Fitting a nanobody to a Pseudidiomarina toxin

The site on this Pseudidiomarina toxin mixes oily side chains with acidic and polar ones, spread over helix, strand and loop. A binder has to cover the oily surface while leaving the nearby charges either a partner or access to water. Here the binder is a nanobody, and each candidate makes one change to the baseline, the best design so far. Nothing was measured in an assay: the structures and all effects on binding are a model's predictions.

Target sequence: MLSYKFTSQALADLIEIREYSQSHWGSKQSDTYSQQIETALHLLSEFPDLGRVYSELDNSFRGYSVSSQIIFYRVNKNILVVHGILHQRMLPHRILTDSKENK

Starting nanobody: EVQLVESGGGLVQPGGSLTLSCAASGFTFSDHIMAWYRQAPGKKRELVAGILTNGVTNYADSVKGRFTISRDNAKNSVYLQMNSLRAEDTAVYYCAAILLLENLGGNDRYWGQGTLVTVSS

Folding the sequences together gives this model.
């Protein structure tokens, strides 16, 4: 089972989604969304091959759908690194740019 | 009505082999990830092996090369072949079935009752 962590941008994505959900549907729905993301990350830490490969980014990135969002991640040295959480209709080009910034 | 029934556990010598079986009923077997977990006394339950609906397998580092997971969708069964057994493999082994509920953002997870494997000289 892998450990997981968020990049700074992925954490910002999560916070933004939670704030939007809280302001439109209340704190109970926002907590439900947080639980769904945590459940998905636990599952991916057990079965990292569940996410499909996003070769349009590069062959190391995978995406896993939860609700209307996609968790973009890759595995680096037995750590699952979440690079972004984007609405499924958004173009994921930001993920590639952000992953190269701090090399 | 979901049932997962493990069998094949027992006492075995170090270096020996054992095959665990799990018979499933009450759900659409082919739509589920199947997995084996184990829990030794005083330890957290850990994933041993998993097999996705498309046949992709995943193994814990401690069992790679020694254990093989397989499934038979026609018999609603999953198997764990355990070779080159060691004392640290002593645990209760649990079969699990996992249904991904993508539209609900979660999963349903079902557990068997467990089968004991004891590896001792």

Residues are numbered sequentially along each chain, without an antibody numbering scheme. At the start, binder I33, A35, L47, L52 and I98 gather around target F47, while binder Y37, N58 and R109 make polar contacts with target E46. These residues come from the framework as well as the binding loops, CDR1, CDR2 and CDR3.

Binder N103, in CDR3, has no steady contact with the target. Can N103G be regarded as beneficial for predicted binding?

Prediction: Yes, it is beneficial. The backbone of G103 forms a hydrogen bond with the backbone of target S67. Glycine allows bends that other residues find costly, which probably brings the loop within reach. N103G joins the baseline.

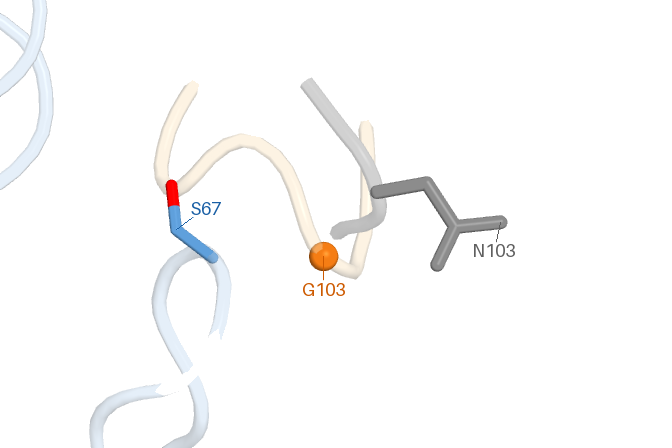
N103G beside target S67, with the old side chain in gray, the new residue in orange and target residues in blue. In every panel, a dashed line is a polar contact in that particular model; the text counts only contacts that most of the models share.

Binder G106, also in CDR3, only grazes target T39. Would G106Y leave the modelled binding any different from the baseline's?

Prediction: Yes, weaker. The tyrosine rests against target Q36, but the backbone hydrogen bonds from binder G103 to target S67 and from binder G105 to target A40 disappear. Making room for the ring seems to displace the loop, and G106 stays.

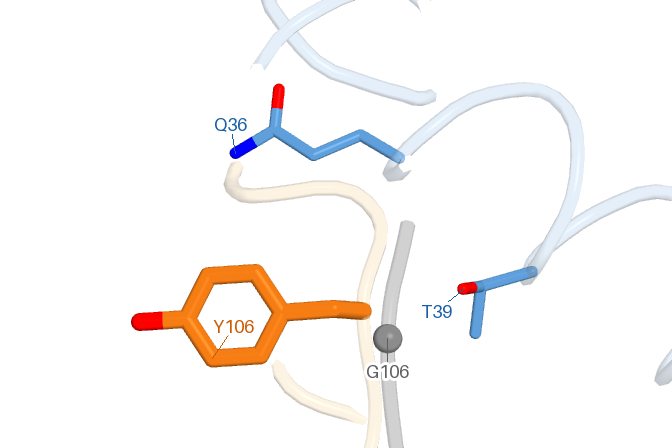
G106Y with target Q36 and T39.

Binder G103 holds target S67 backbone to backbone. What does G103T do to predicted affinity?

Prediction: It lowers it. Threonine merely brushes S67, and the bond between binder G105 and target A40 goes too. Since neither asparagine nor threonine makes the S67 bond, it probably depends on glycine's freedom. G103 is kept.

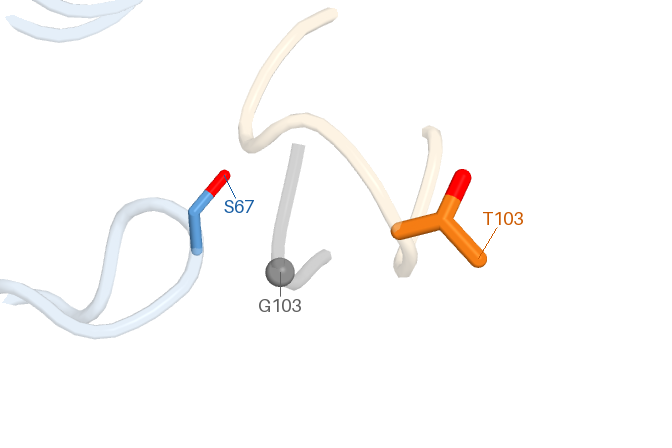
G103T with target S67.

In CDR3, binder G105 bonds through its backbone to that of A40, in the target helix. Can G105Y be expected to help engage the target?

Prediction: No, it is highly detrimental. The model cannot place this candidate reliably, so there are no new contacts to read. A large ring may not fit where the backbones approach so closely. G105 remains.

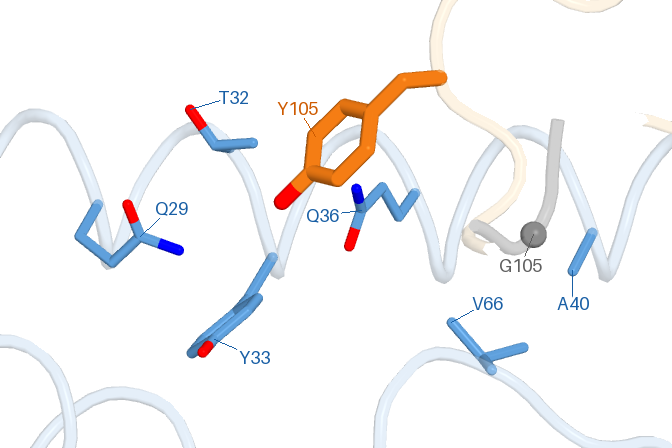
G105Y laid onto the baseline's pose, with target Q29, T32, Y33, Q36, A40 and V66.

Binder L104, in CDR3, lightly touches target Q36, V66 and S67. Would L104T be expected to bind any differently from the baseline?

Prediction: Yes, more strongly. Threonine makes the same faint contacts, and the bond from binder G105 to target A40 is lost, so the contacts do not explain the gain. Perhaps a small polar residue suits a spot where leucine buries little of its oily surface. The baseline becomes N103G/L104T.

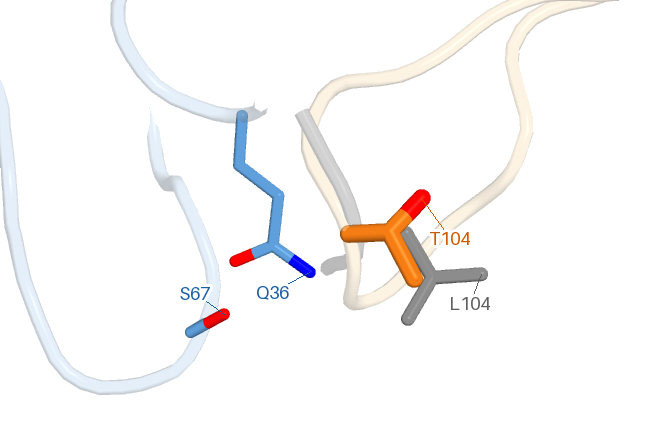
L104T with target Q36 and S67.

Binder N58, in CDR2, makes a hydrogen bond to the backbone of target E46. What does N58Y do to computed affinity?

Prediction: It lowers it sharply, and no dependable pose emerges. A short amide can reach a nearby backbone group in a way that the much longer tyrosine probably cannot copy. N58 stays.

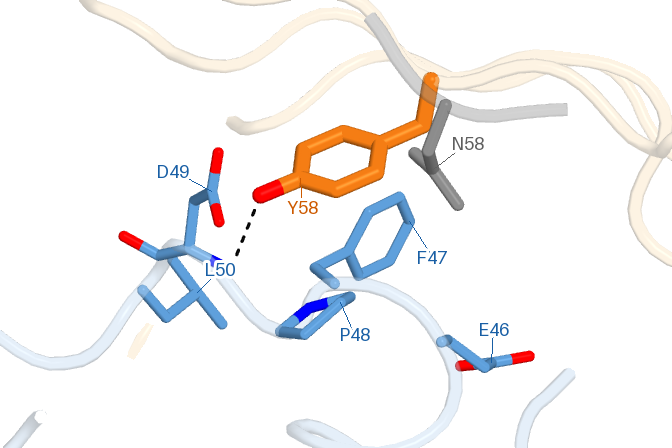
N58Y with target E46, F47, P48, D49 and L50.

Binder I33, in CDR1, lies against target F47 and L50. Can I33T be counted as a benefit to modelled binding?

Prediction: No, it is very harmful, and the arrangement of the complex becomes uncertain. Threonine keeps the branched shape but is smaller and brings a hydroxyl, which likely makes it a poor cover for this oily patch. I33 is retained.

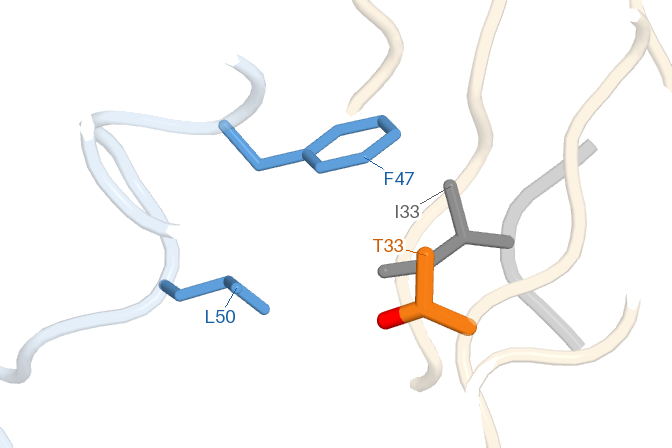
I33T with target F47 and L50.

Binder T104 skims target Q36, V66 and S67. Would T104D make any difference to predicted binding?

Prediction: No, essentially none. Aspartate settles against target Q36 without a clear advantage. The position appears to accept a small polar side chain whether or not it is charged, and the baseline keeps T104.

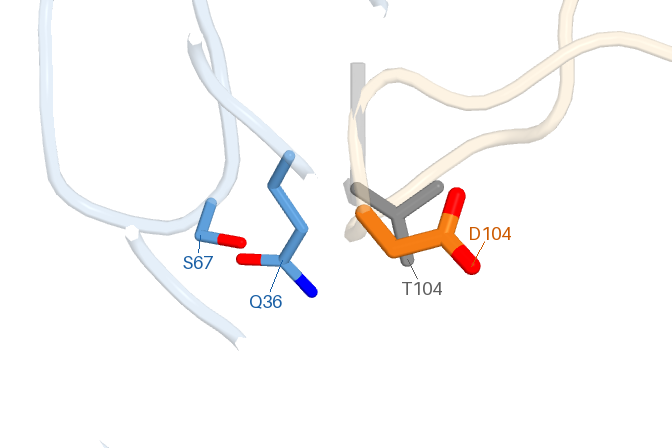
T104D with target Q36 and S67.

Binder I33 meets target F47 and L50 with a pure hydrocarbon side chain. What does I33V do to expected affinity?

Prediction: It lowers it greatly, leaving no trustworthy pose. Valine is still oily and only one carbon smaller, so polarity alone is unlikely to explain the threonine result. The full reach of isoleucine seems to matter, and I33 stays.

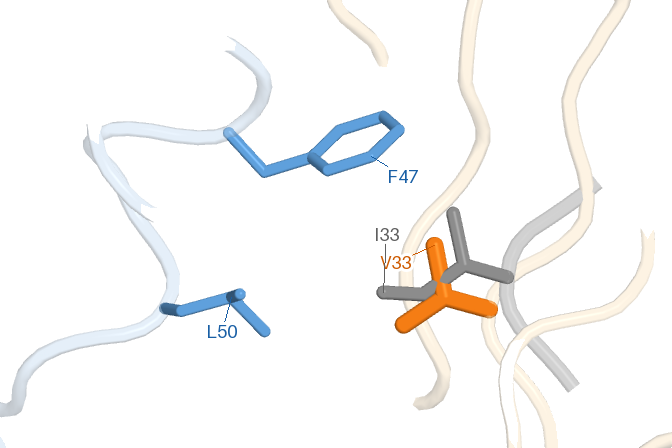
I33V with target F47 and L50.

With L104T in place, binder G105 makes only glancing contact with target T39, A40, Y64, S65 and V66. Can G105Y be regarded as beneficial for predicted engagement in this setting?

Prediction: No, it is strongly detrimental. Tyrosine presses against target Q36, Y64 and V66 and hydrogen bonds to the backbone of S67, but binder G103 loses its own backbone bond there. The new contacts apparently fail to repay the disturbance to the loop. The baseline stands.

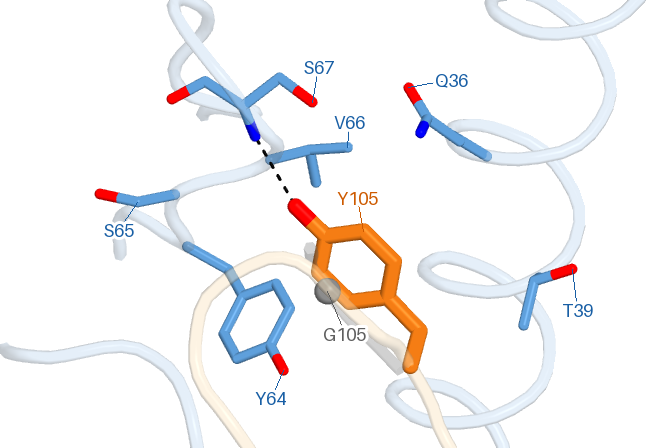
G105Y with the old binder laid onto the new pose, showing target Q36, T39 and Y64 through S67.

Binder L100, in CDR3, sits against target L43 and L50. Would L100P alter how tightly the nanobody is computed to bind?

Prediction: Yes, it binds more strongly. Proline keeps contact with the same leucines, while binder T104 now packs against target Q36 and binder N107 against target L43. Its ring restricts the backbone and may hold CDR3 in a shape that seats these neighbours better. The baseline becomes L100P/N103G/L104T.

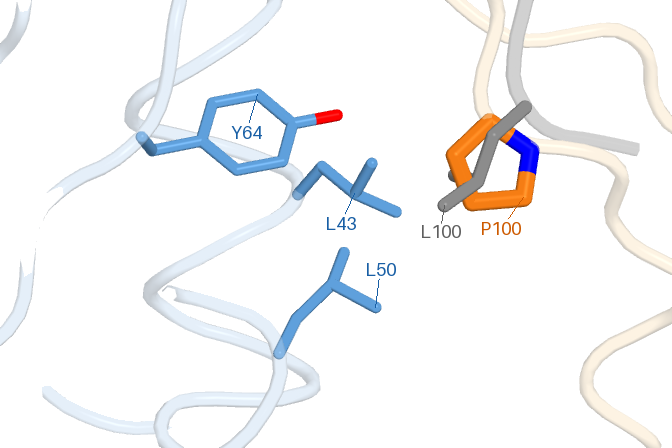
L100P with target L43, L50 and Y64.

Binder R109, in CDR3, forms a salt bridge with target E46. What does R109H do to predicted affinity?

Prediction: It lowers it steeply. Histidine finds no lasting target contact, and binder T104 loses its packing against target Q36, although binder Y37 gains some against E46. Shorter and mostly uncharged at neutral pH, histidine presumably cannot replace arginine as a partner for the acid. R109 is kept.

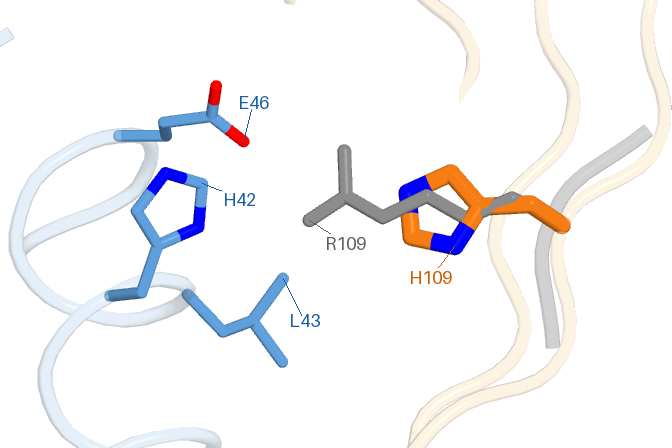
R109H with target H42, L43 and E46.

Binder T104 now leans on target Q36. Can T104P be expected to benefit binding?

Prediction: No, it is severely detrimental. Proline hardly reaches Q36, binder G103 loses its hydrogen bonding to target S67, and binder P100 loses its packing against target L43. Binder N107 does gain contact with target T39. A backbone restriction that suits position 100 probably forces an awkward bend here, so T104 remains.

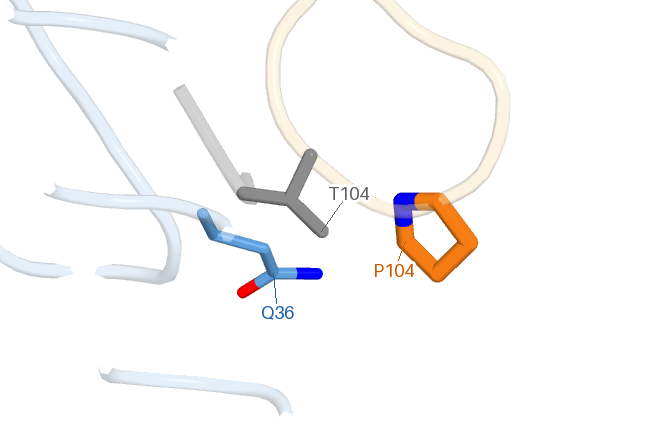
T104P with the old binder laid onto the new pose, showing target Q36.

In the baseline carrying P100, binder G105 brushes target Q36, T39, A40, Y64, S65 and V66. Would G105Y leave this design's modelled binding any different?

Prediction: Yes, far weaker. The ring lies against target Q36 and T39, and binder Y37 gains packing against target E46. However, binder A35 draws away from target F47, binder P100 from target L43, and binder G103 gives up a hydrogen bond to target S67. Bulk here seems to unsettle even distant parts of the interface. G105 stays.

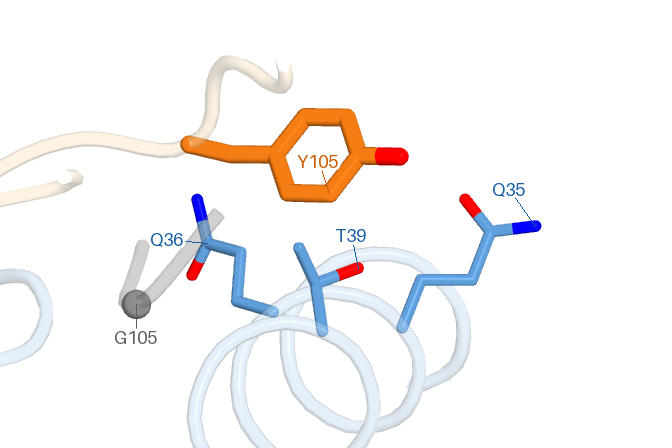
G105Y with the old binder laid onto the new pose, showing target Q35, Q36 and T39.

Binder P100 covers target L43 and L50. What does P100N do to computed affinity?

Prediction: It lowers it drastically, and the model settles on no convincing complex. Leucine and proline both offer hydrocarbon to these target leucines, whereas asparagine offers a polar amide and lacks proline's stiffness. Either difference could contribute. P100 is retained.

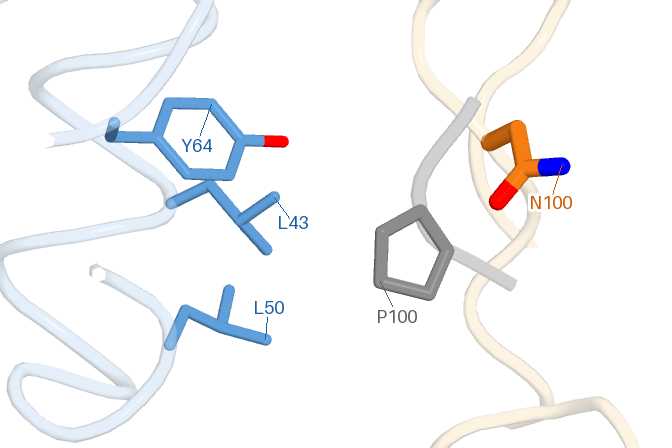
P100N with target L43, L50 and Y64.

Binder N58 still bonds to the backbone of target E46. Can N58Y be considered helpful to predicted binding now that P100 is present?

Prediction: No, it is highly detrimental. Tyrosine lies against target F47 and P48 and hydrogen bonds to the backbone and side chain of target D49. Yet the E46 bond is gone, along with the packing of binder A35 against target F47 and binder T104 against target Q36. The ring may win its contacts by shifting the binder out of place. N58 remains.

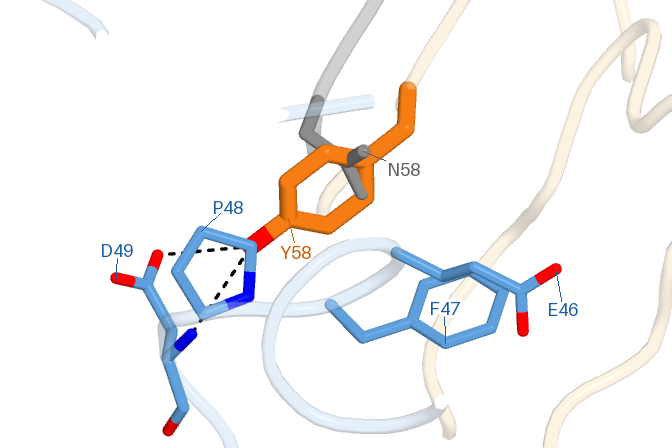
N58Y with target E46, F47, P48 and D49.

Binder L52, in CDR2, nestles against target F47, D49 and L50. Would L52V be expected to bind differently from the baseline?

Prediction: Yes, much more weakly. Valine keeps only a faint contact with L50, and binder A35 loses its packing against target F47. As at binder position 33, an oily side chain apparently also needs enough length to reach this target loop. L52 stays.

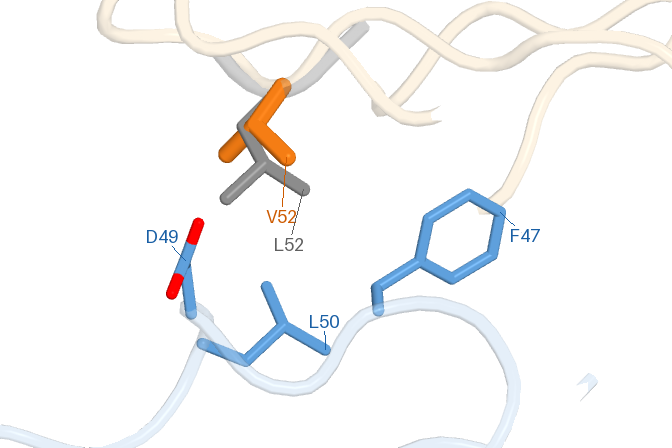
L52V with target F47, D49 and L50.

Binder N107, in CDR3, rests on target L43. What does N107W do to modelled affinity?

Prediction: It lowers it greatly. Tryptophan can pair well with leucine, but it may be too large for the space between CDR3 and the target helix. With no reliable pose to inspect, that remains an inference. N107 is kept.

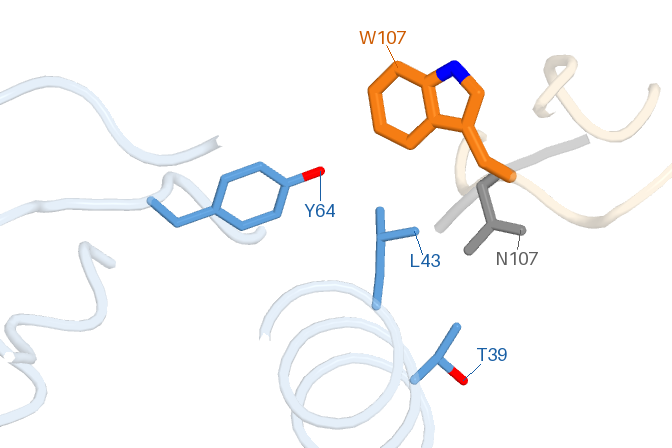
N107W laid onto the baseline's pose, with target T39, L43 and Y64.

Binder I33 continues to cover target F47 and L50. Can I33Q be regarded as beneficial for computed engagement?

Prediction: No, it is very detrimental, and the binder cannot be placed with confidence. Glutamine has length but is unbranched near the backbone and ends in a polar group. Together with threonine and valine, it suggests that this position needs both the shape and the oiliness of isoleucine. I33 stays.

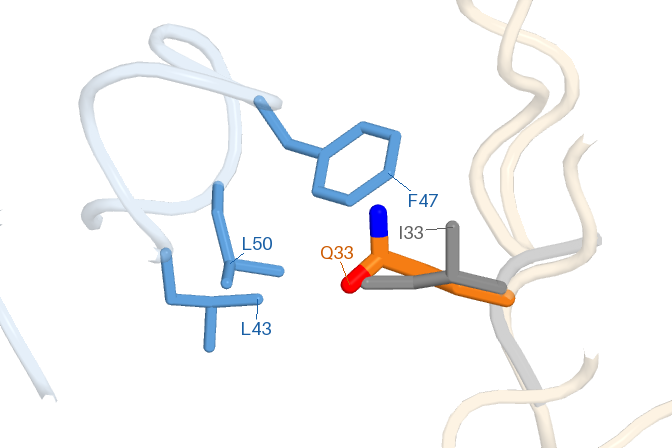
I33Q laid onto the baseline's pose, with target L43, F47 and L50.

The best design overall is L100P/N103G/L104T. It is predicted to bind far better than the starting nanobody, and its interface is modelled with confidence.

Final nanobody: EVQLVESGGGLVQPGGSLTLSCAASGFTFSDHIMAWYRQAPGKKRELVAGILTNGVTNYADSVKGRFTISRDNAKNSVYLQMNSLRAEDTAVYYCAAILPLEGTGGNDRYWGQGTLVTVSS

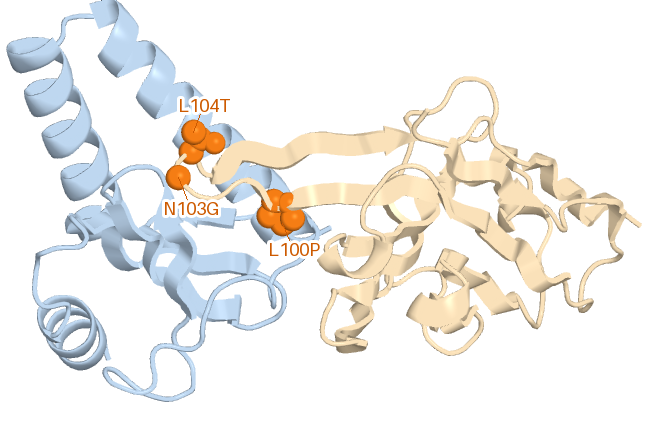
The whole final complex, with the target in pale blue, the binder in pale orange and side chains that differ from the start as orange spheres.

The predictions favor a close hydrophobic fit around target F47 and L50, with isoleucine at binder position 33 and leucine at 52. At target E46, they favor the long, positive R109 for the salt bridge and the compact N58 for the backbone hydrogen bond. Binder A35, Y37, L47, V56 and I98 also contact this region, though no candidate tests them.

In CDR3, the preferences appear to concern loop shape as much as contact. The predictions favor proline at 100 against target L43 and L50, glycine at 103 for backbone bonding to target S67, and a small polar residue such as threonine or aspartate at 104, beside target Q36. They also favor keeping binder G105, G106 and N107 over the large aromatic replacements tried.

On these predictions, the changes to avoid in the binder are shorter side chains at 33 or 52, polar ones at 33 or 100, loss of the charge and reach at 109, proline at 104, and bulky rings at 58 or 105 through 107, even when a ring makes new contacts of its own.